# Mutating a minibinder against a YafQ family toxin

The target is a bacterial type II toxin-antitoxin system YafQ family toxin.

Target sequence: MLEARETTTLRRDLRRVIAQGKDFELFRAVLSCLVNEEPLDPKYRDHALSHNWKGYRELHIQPDWLLIYKITGNILILARTGSHSELFG

Starting binder: QNKEEEEKFAELLYYLAETIVKSSKEKDVESKIKFAKEILKEWIDDGFITYENFIRLFKKAVRILKQ

Folding the sequences together gives this model.
């Protein structure tokens, strides 16, 4: 089981996505998979990021609902969540 | 509605806190409860939860961790 960490920025992102009507159960399911190091469903299209996010990965909780995270050692860092435009625009 | 949003957000925060505490290296129940309190206090200090939500979430966390 990875040791989960979050940031102030992630909490602001979570407040925003909940206010948009996003289903927190979908976030819960992804977090469970990541923490327990379970295989991610191919639908999440998990992949590495580059440039400003070098060392981080991105997955799609839904087509336009992203989670940016990093695994370093035994630590899972939850960095950002939201739409592509919210995170990269 | 704002109330519905607040309840959903509080529920998400509860799950996030539970996950962080359960995945931590803290080994016994008392250490996990102390860690949960520290996390929730940080969230109050950062303005993400109210003191009322802190009390409710912390009581829930203690109950679950002592099962």
């Amino acid at each position: 089981m990875l040791e989960a960490r979050e940031t102030t920025t992630l909490r602001r992102d979570l407040r925003r996505v909940i206010a948009q009507g996003k289903d927190f159960e979908l976030f819960r399911a992804v977090l469970s998979c990541l923490v327990n190091e379970e295989p991610l469903d191919p639908k999440y299209r998990d992949h590495a990021l580059s440039h400003n996010w070098k060392g981080y990965r991105e997955l799609h909780i839904q087509p336009d609902w992203l989670l940016i995270y990093k695994i370093t050692g035994n630590i899972l860092i939850l960095a950002r969540t939201g739409s592509h435009s919210e995170l990269f625009g | 509605q704002n109330k519905e949003e607040e309840e959903k957000f509080a529920e998400l925060l509860y799950y996030l806190a539970e996950t962080i505490v359960k995945s931590s290296k803290e080994k016994d129940v008392e250490s996990k409860i102390k860690f949960a309190k520290e996390i929730l206090k940080e969230w109050i200090d950062d303005g993400f939860i109210t003191y009322e939500n802190f009390i409710r979430l912390f009581k829930k966390a203690v109950r679950i961790l002592k099962q």

Every structure and outcome here comes from computational prediction, and none has been measured in the lab.

## Trial 1: Ser23 to Thr

When Ser23 to Thr is introduced into the starting binder, predicted binding improves greatly. Both residues, in helix 1, lie against target Met1 and Glu3 and hydrogen bond to the backbone of Ala4. The contacts don't explain the gain, though threonine's extra methyl may fill space or steady the hydroxyl. This variant becomes the incumbent, the best design so far and the base for further mutations.

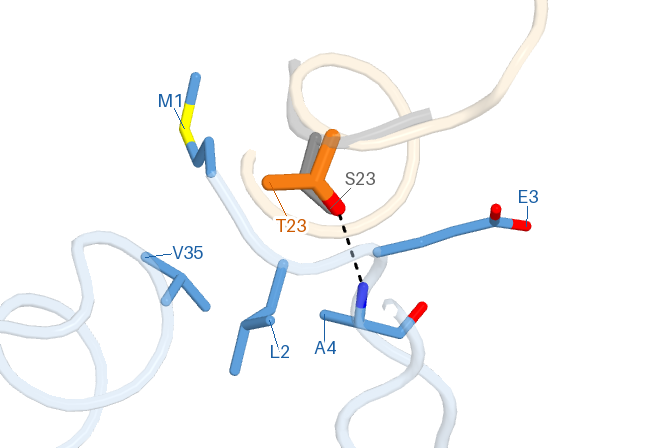
Ser23 to Thr, with the old side chain gray, the new one orange, and target Met1, Glu3, Ala4 and Val35 blue. These views use one predicted model apiece and draw its polar contacts as dashes; only those that persist from model to model count as bonds in the text.

## Trial 2: Tyr15 to His, Lys25 to His, Phe48 to Ile

The consequence of Tyr15 to His, Lys25 to His and Phe48 to Ile is much weaker predicted binding. In the incumbent, Tyr15 covers target Phe24, Arg28 and Leu31. From the binder's loops, Lys25 meets target Glu3, and Phe48 meets target Thr8, Arg11 and Arg12. The variant cannot be placed reliably, so there are no new contacts to interpret, and it is dropped.

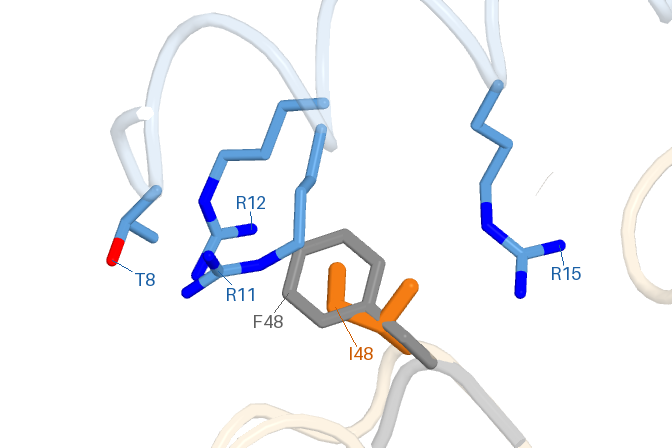
Phe48 to Ile beside target Thr8, Arg11, Arg12 and Arg15.

## Trial 3: Phe9 to Leu, Trp43 to Arg

Phe9 to Leu with Trp43 to Arg seems to hurt predicted binding badly. In helix 1, Leu9 keeps the ring's target partners, Leu14, Arg15 and Ile18. In helix 2, Arg43 gains a salt bridge to target Glu6 but puts positive charge beside target Arg11, where tryptophan rested. Binder Lys25 also loses target Glu3, and Phe48 loses target Thr8. Repulsion is plausible, but either mutation could contribute, and neither is kept.

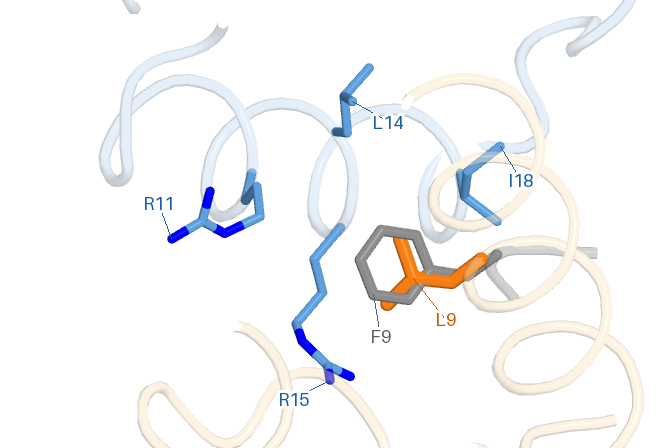
Phe9 to Leu beside target Leu14, Arg15 and Ile18.

## Trial 4: Glu11 to Ala, Tyr15 to Phe

Set against the incumbent, the Glu11 to Ala and Tyr15 to Phe variant is far inferior in predicted binding. Binder Ala11 settles on target Phe24, which glutamate only grazed, while Phe15 keeps target Arg28 and Leu31 but leaves Phe24. Both mutations remove polar groups from helix 1, yet these small contact shifts don't explain so large a loss. The incumbent stays.

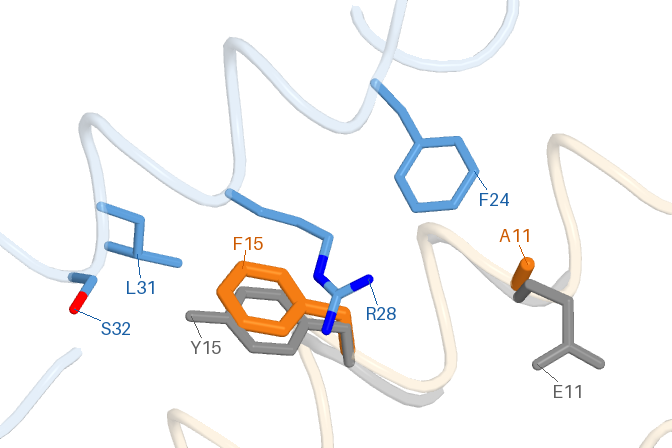
Tyr15 to Phe and Glu11 to Ala near target Phe24, Arg28 and Leu31.

## Trial 5: Glu5 to Asp, Leu12 to Ala, Asp46 to Glu

Owing to Glu5 to Asp, Leu12 to Ala and Asp46 to Glu, the modelled complex strengthens. Binder position 5 remains at the fringe, near target Ile18 and Ala19. Leu12 reached target Leu14, Ile18, Phe24 and Phe27, whereas alanine reaches only Phe24. In helix 2, Glu46 keeps the salt bridge to target Arg11 and adds a hydrogen bond to Thr8, although binder Gly47 loses its backbone hydrogen bond to target Arg15.

Glutamate's longer reach may outweigh these losses, but its effect isn't isolated. All three mutations carry forward.

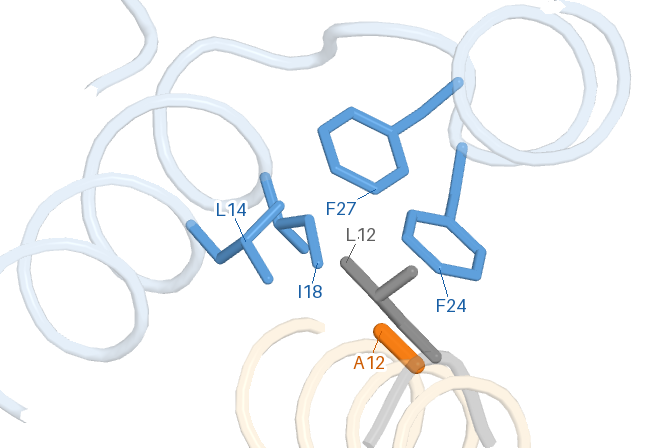
Leu12 to Ala beside target Leu14, Ile18, Phe24 and Phe27.

## Trial 6: Thr23 to Met, Phe48 to Gln

With Thr23 to Met and Phe48 to Gln on the binder, predicted binding is sharply down. No trustworthy arrangement of the complex emerges, which leaves only inference. Methionine brings length and no hydroxyl to the site at target Met1, Glu3, Ala4 and Val35, while glutamine removes the ring that lay on target Thr8, Arg11 and Arg12. Both are discarded.

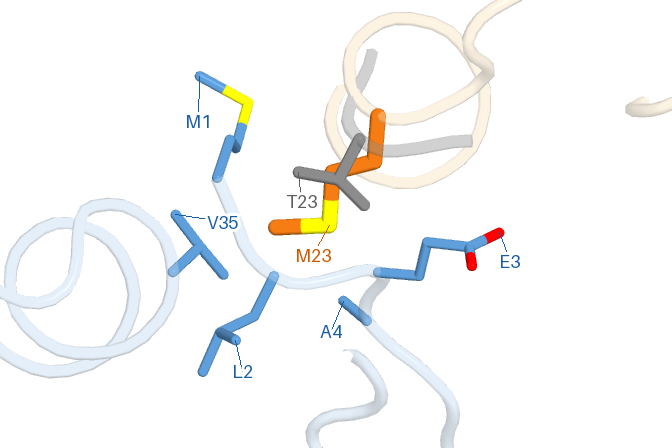
Thr23 to Met, overlaid on the incumbent's pose, near target Met1, Glu3, Ala4 and Val35.

## Trial 7: Tyr15 to Asp, Ile20 to Gln, Glu26 to Val

When Tyr15 to Asp, Ile20 to Gln and Glu26 to Val enter the incumbent, predicted binding weakens. Asp15 forms a salt bridge with target Arg28 but loses Leu31. Gln20 trades packing against target Ala4 for a hydrogen bond to Glu6, and binder loop position 26 has no lasting contact either way. The new polar pairs may not repay the cost of shedding water. The incumbent stands.

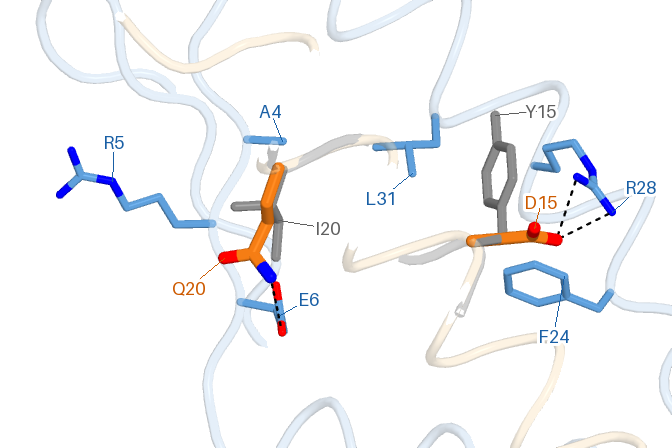
Tyr15 to Asp and Ile20 to Gln near target Ala4, Glu6, Phe24, Arg28 and Leu31.

## Trial 8: Ile20 to Val, Gly47 to Ala

Ile20 to Val and Gly47 to Ala result in weaker predicted binding. Val20 still meets target Ala4, and loop residue 47 still only brushes target Arg15, so the contacts offer no explanation. Valine may fill its space less well, or the loop may need glycine's flexibility. Neither mutation is retained.

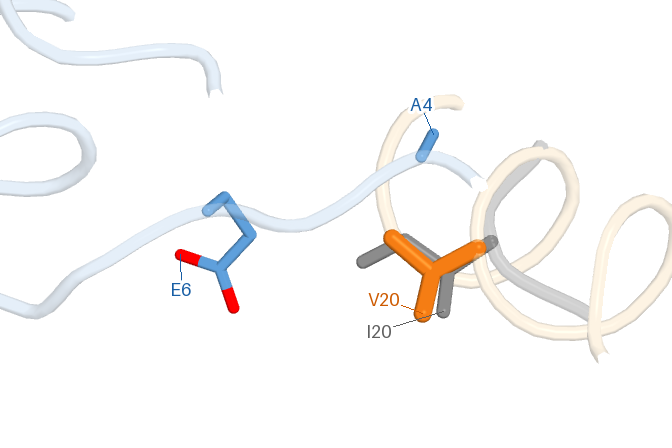
Ile20 to Val beside target Ala4 and Glu6.

## Trial 9: Trp43 to Arg

Trp43 to Arg alone appears very harmful to predicted binding. As in trial 3, arginine pairs with target Glu6 while sitting close to the positive Arg11. This time the mutation is isolated, suggesting that the salt bridge cannot make up for repulsion, lost aromatic packing, or both. The incumbent is unchanged.

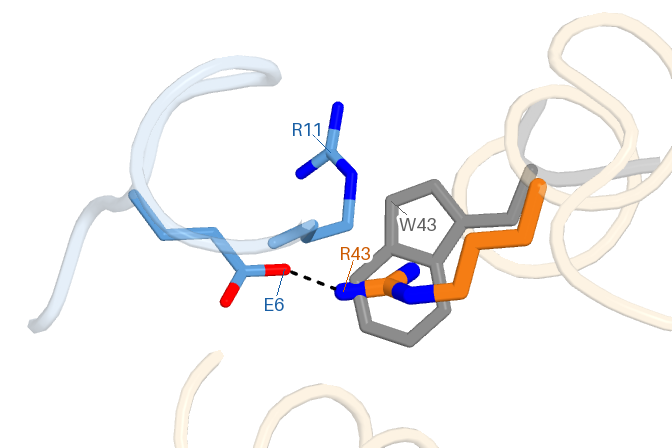
Trp43 to Arg beside target Glu6 and Arg11.

## Trial 10: Tyr15 to His, Lys25 to Pro, Phe48 to Met

Compared with the incumbent, the variant carrying Tyr15 to His, Lys25 to Pro and Phe48 to Met has inferior predicted binding. His15 holds target Phe24 and Arg28 but loses Leu31, and Pro25 still touches target Glu3. Met48 keeps target Arg11 and Arg12 but loses Thr8. A flexible chain may replace the flat ring poorly, though the other mutations could share the blame. None carries forward.

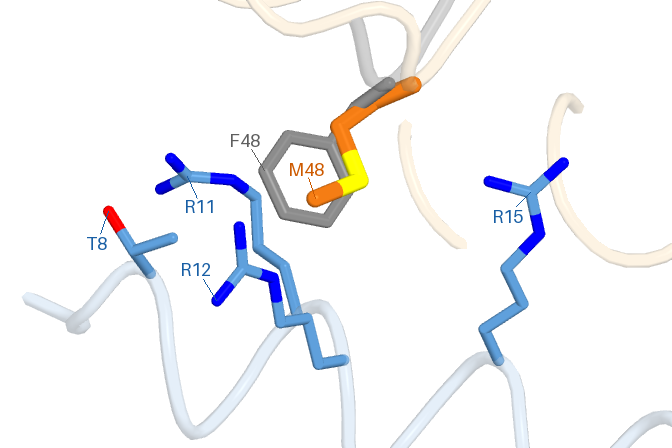
Phe48 to Met beside target Thr8, Arg11, Arg12 and Arg15.

## Trial 11: Asp5 to Gln, Lys8 to Trp, Phe9 to Ile

With Asp5 to Gln, Lys8 to Trp and Phe9 to Ile, the modelled complex weakens greatly. Gln5 gains a hydrogen bond to the target's Ala19 backbone, and Trp8, like lysine, only skims target Ile18. Ile9 loses target Leu14. Elsewhere, binder Ala12 gains target Ile18 and Glu42 pairs with target Arg11, but Glu46 loses its hydrogen bond to target Thr8. Losing the Phe9 ring may outweigh the gains, and the variant is dropped.

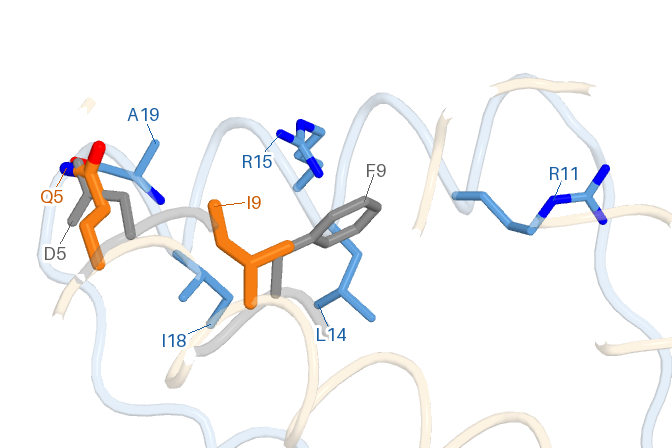
Phe9 to Ile and Asp5 to Gln near target Leu14, Arg15, Ile18 and Ala19.

## Trial 12: Asp5 to Asn, Lys8 to Arg, Phe48 to Tyr

Asp5 to Asn, Lys8 to Arg and Phe48 to Tyr send predicted binding far below the incumbent's. Binder positions 5 and 8 stay peripheral. Tyr48 keeps target Arg11 but loses Thr8 and Arg12, and Glu46 again loses its hydrogen bond as Glu42 pairs with target Arg11. The added hydroxyl may fit poorly and displace the ring. All three are discarded.

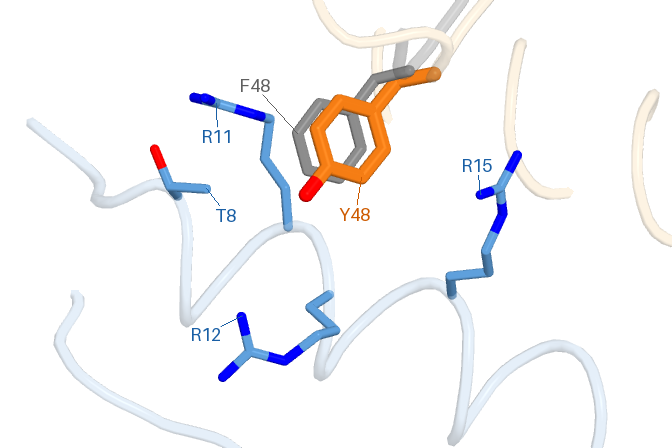
Phe48 to Tyr beside target Thr8, Arg11, Arg12 and Arg15.

## Trial 13: Tyr15 to Gln, Trp43 to Tyr

When Tyr15 to Gln and Trp43 to Tyr are introduced, predicted binding improves. Gln15 keeps target Phe24 and Arg28 while giving up Leu31. Tyr43 stays against target Arg11 and now also touches and hydrogen bonds to Glu6. Nearby, binder Glu42 forms a salt bridge with target Arg11, Glu46 leans on target Thr8, and Phe48 reaches target Arg15.

Tyrosine plausibly suits this site because it engages Glu6 with an uncharged aromatic side chain. The credit still belongs to the pair, and both join the incumbent.

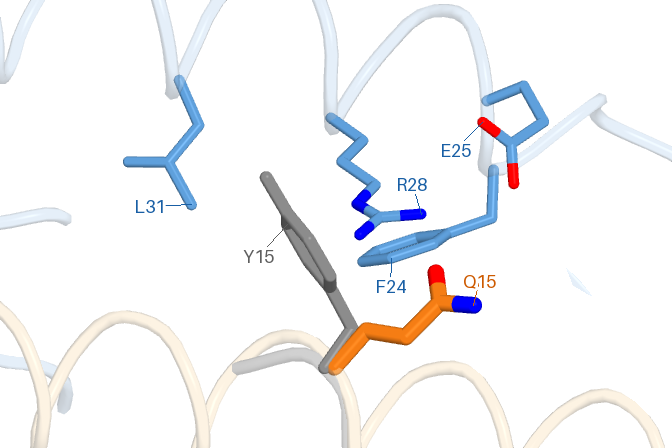
Tyr15 to Gln beside target Phe24, Arg28 and Leu31.

## Trial 14: Phe9 to Tyr, Ala12 to Phe

The consequence of Phe9 to Tyr and Ala12 to Phe is a large loss of predicted binding. Tyr9 adds target Ile18 and a hydrogen bond to the Arg11 backbone, while Phe12 spreads across target Leu14, Ile18, Phe24 and Phe27. Binder Phe48, however, loses target Arg15. The extra bulk may shift how helix 1 sits, so added contacts need not mean a better fit. The incumbent stays.

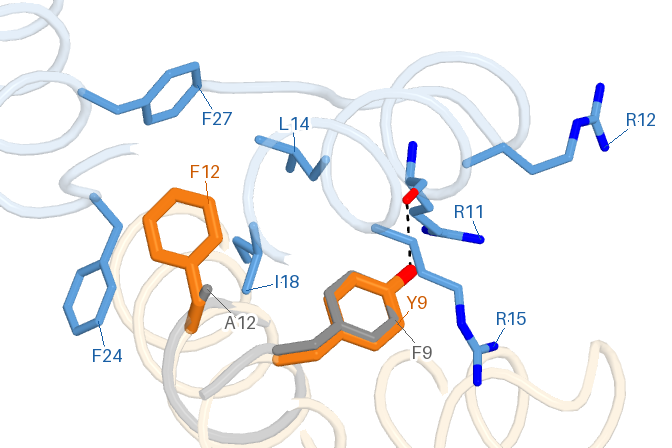
Phe9 to Tyr and Ala12 to Phe near target Arg11, Leu14, Ile18, Phe24 and Phe27.

## Trial 15: Thr19 to Trp, Thr23 to Tyr

Against the incumbent, the Thr19 to Trp and Thr23 to Tyr variant is predicted to bind far less well. Binder position 19 moves from target Leu31 to Ser32. Tyr23 keeps target Met1 and Val35 but loses Glu3 and the Ala4 backbone hydrogen bond, and Phe48 loses target Arg15. The rings are probably too large for this stretch of helix 1, and neither is kept.

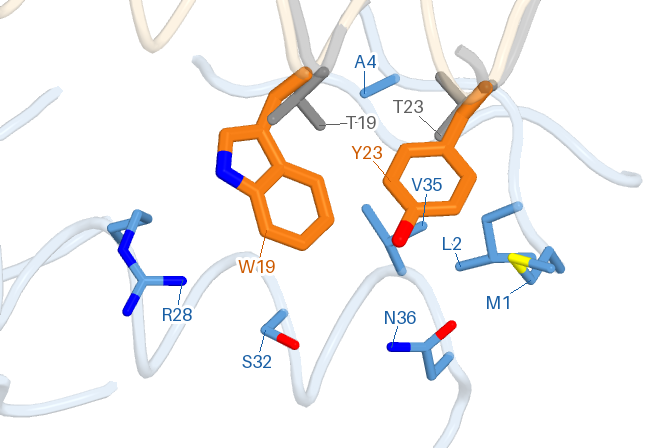
Thr23 to Tyr and Thr19 to Trp near target Met1, Ala4, Ser32 and Val35.

## Trial 16: Phe9 to Asn

Phe9 to Asn seems to damage predicted binding severely. Asparagine retains target Arg15 but loses Leu14, and binder Glu46 no longer leans on target Thr8. As a single mutation, this is the clearest sign that position 9 needs a sizeable nonpolar surface. Phe9 stays.

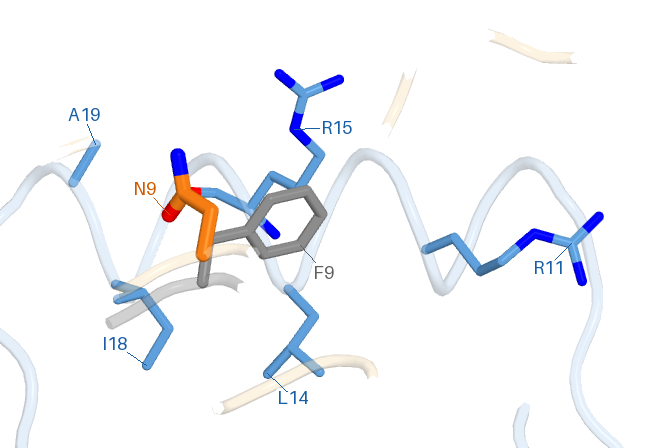
Phe9 to Asn beside target Leu14, Arg15 and Ile18.

## Trial 17: Gln15 to Phe, Ile64 to Val

After Gln15 to Phe and Ile64 to Val, the modelled complex is about as strong as before. Phe15 adds target Leu31, binder Phe9 gains target Arg11, and Leu16 gains target Leu14. Position 64, in helix 3, makes no consistent contact. Reaching Leu31 from position 15 thus looks optional, and trial 4's loss may reflect Glu11 to Ala or the different background. The incumbent is retained.

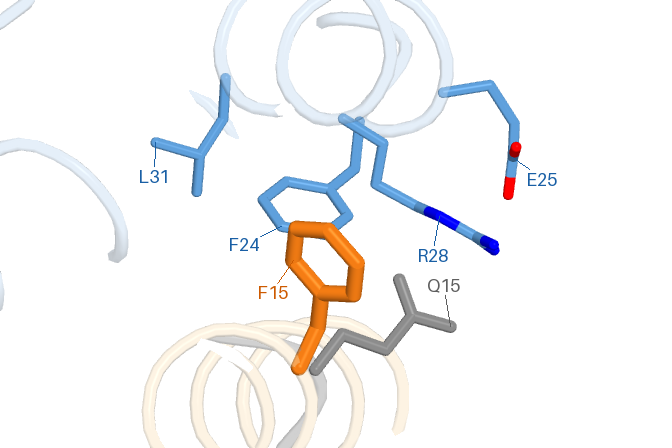
Gln15 to Phe beside target Phe24, Arg28 and Leu31.

## Trial 18: Phe9 to Leu, Tyr43 to Arg, Ile64 to Glu

With Phe9 to Leu, Tyr43 to Arg and Ile64 to Glu on the binder, predicted binding falls steeply. Leu9 keeps target Leu14 and Arg15 and, along with binder Lys8, gains target Ile18. Glu64 stays out of the interface. Arg43 again pairs with target Glu6 beside Arg11, while binder Glu42 loses its salt bridge and Glu46 its packing against target Thr8. Trial 9 makes arginine the leading suspect, and the variant is dropped.

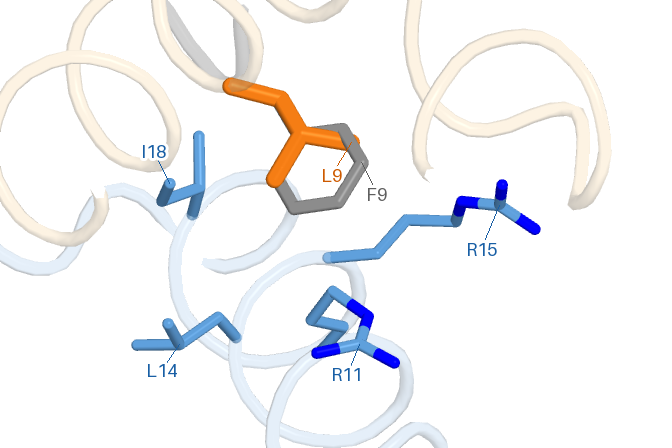
Phe9 to Leu beside target Arg11, Leu14, Arg15 and Ile18.

## The final design

The overall best is the trial 13 design, predicted to bind far better than the start. It carries Glu5 to Asp, Leu12 to Ala, Tyr15 to Gln, Ser23 to Thr, Trp43 to Tyr and Asp46 to Glu.

Final binder: QNKEDEEKFAEALYQLAETIVKTSKEKDVESKIKFAKEILKEYIDEGFITYENFIRLFKKAVRILKQ

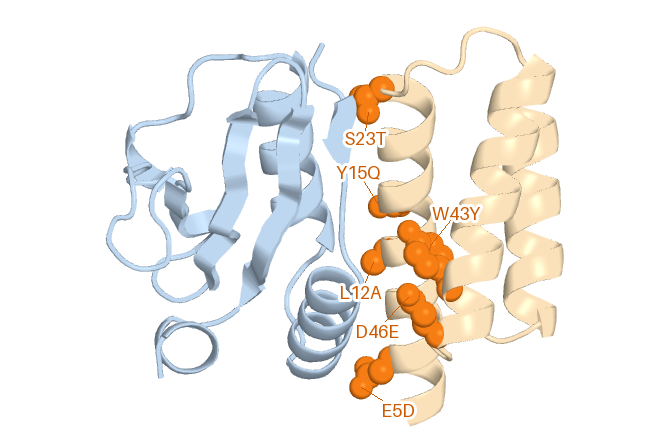
The final complex, with the target pale blue, the binder pale orange and the mutated side chains as orange spheres.

## What this target wants from a binder

Along binder helix 1, the predictions favor Phe9 against target Leu14 and Arg15, and a compact Thr23 hydrogen bonding to the target's Ala4 backbone. Single mutations support both. Combined mutations suggest keeping Ala12 and Thr19 small and Ile20 nonpolar. Position 15 accepts glutamine or phenylalanine over target Phe24 and Arg28.

Around target Arg11, the predictions favor acids and uncharged rings. Binder Glu42 and Glu46 supply salt bridges, Tyr43 also reaches target Glu6, and Phe48 lies across target Thr8, Arg11, Arg12 and Arg15. Every variant replacing Phe48 fares worse, although each carries other mutations too.

The predictions argue most clearly against arginine at binder position 43 and a small polar residue at 9. Large side chains at 12, 19 and 23 also look risky, as does gaining a hydrogen bond or salt bridge at the cost of the aromatic packing at 9, 43 or 48.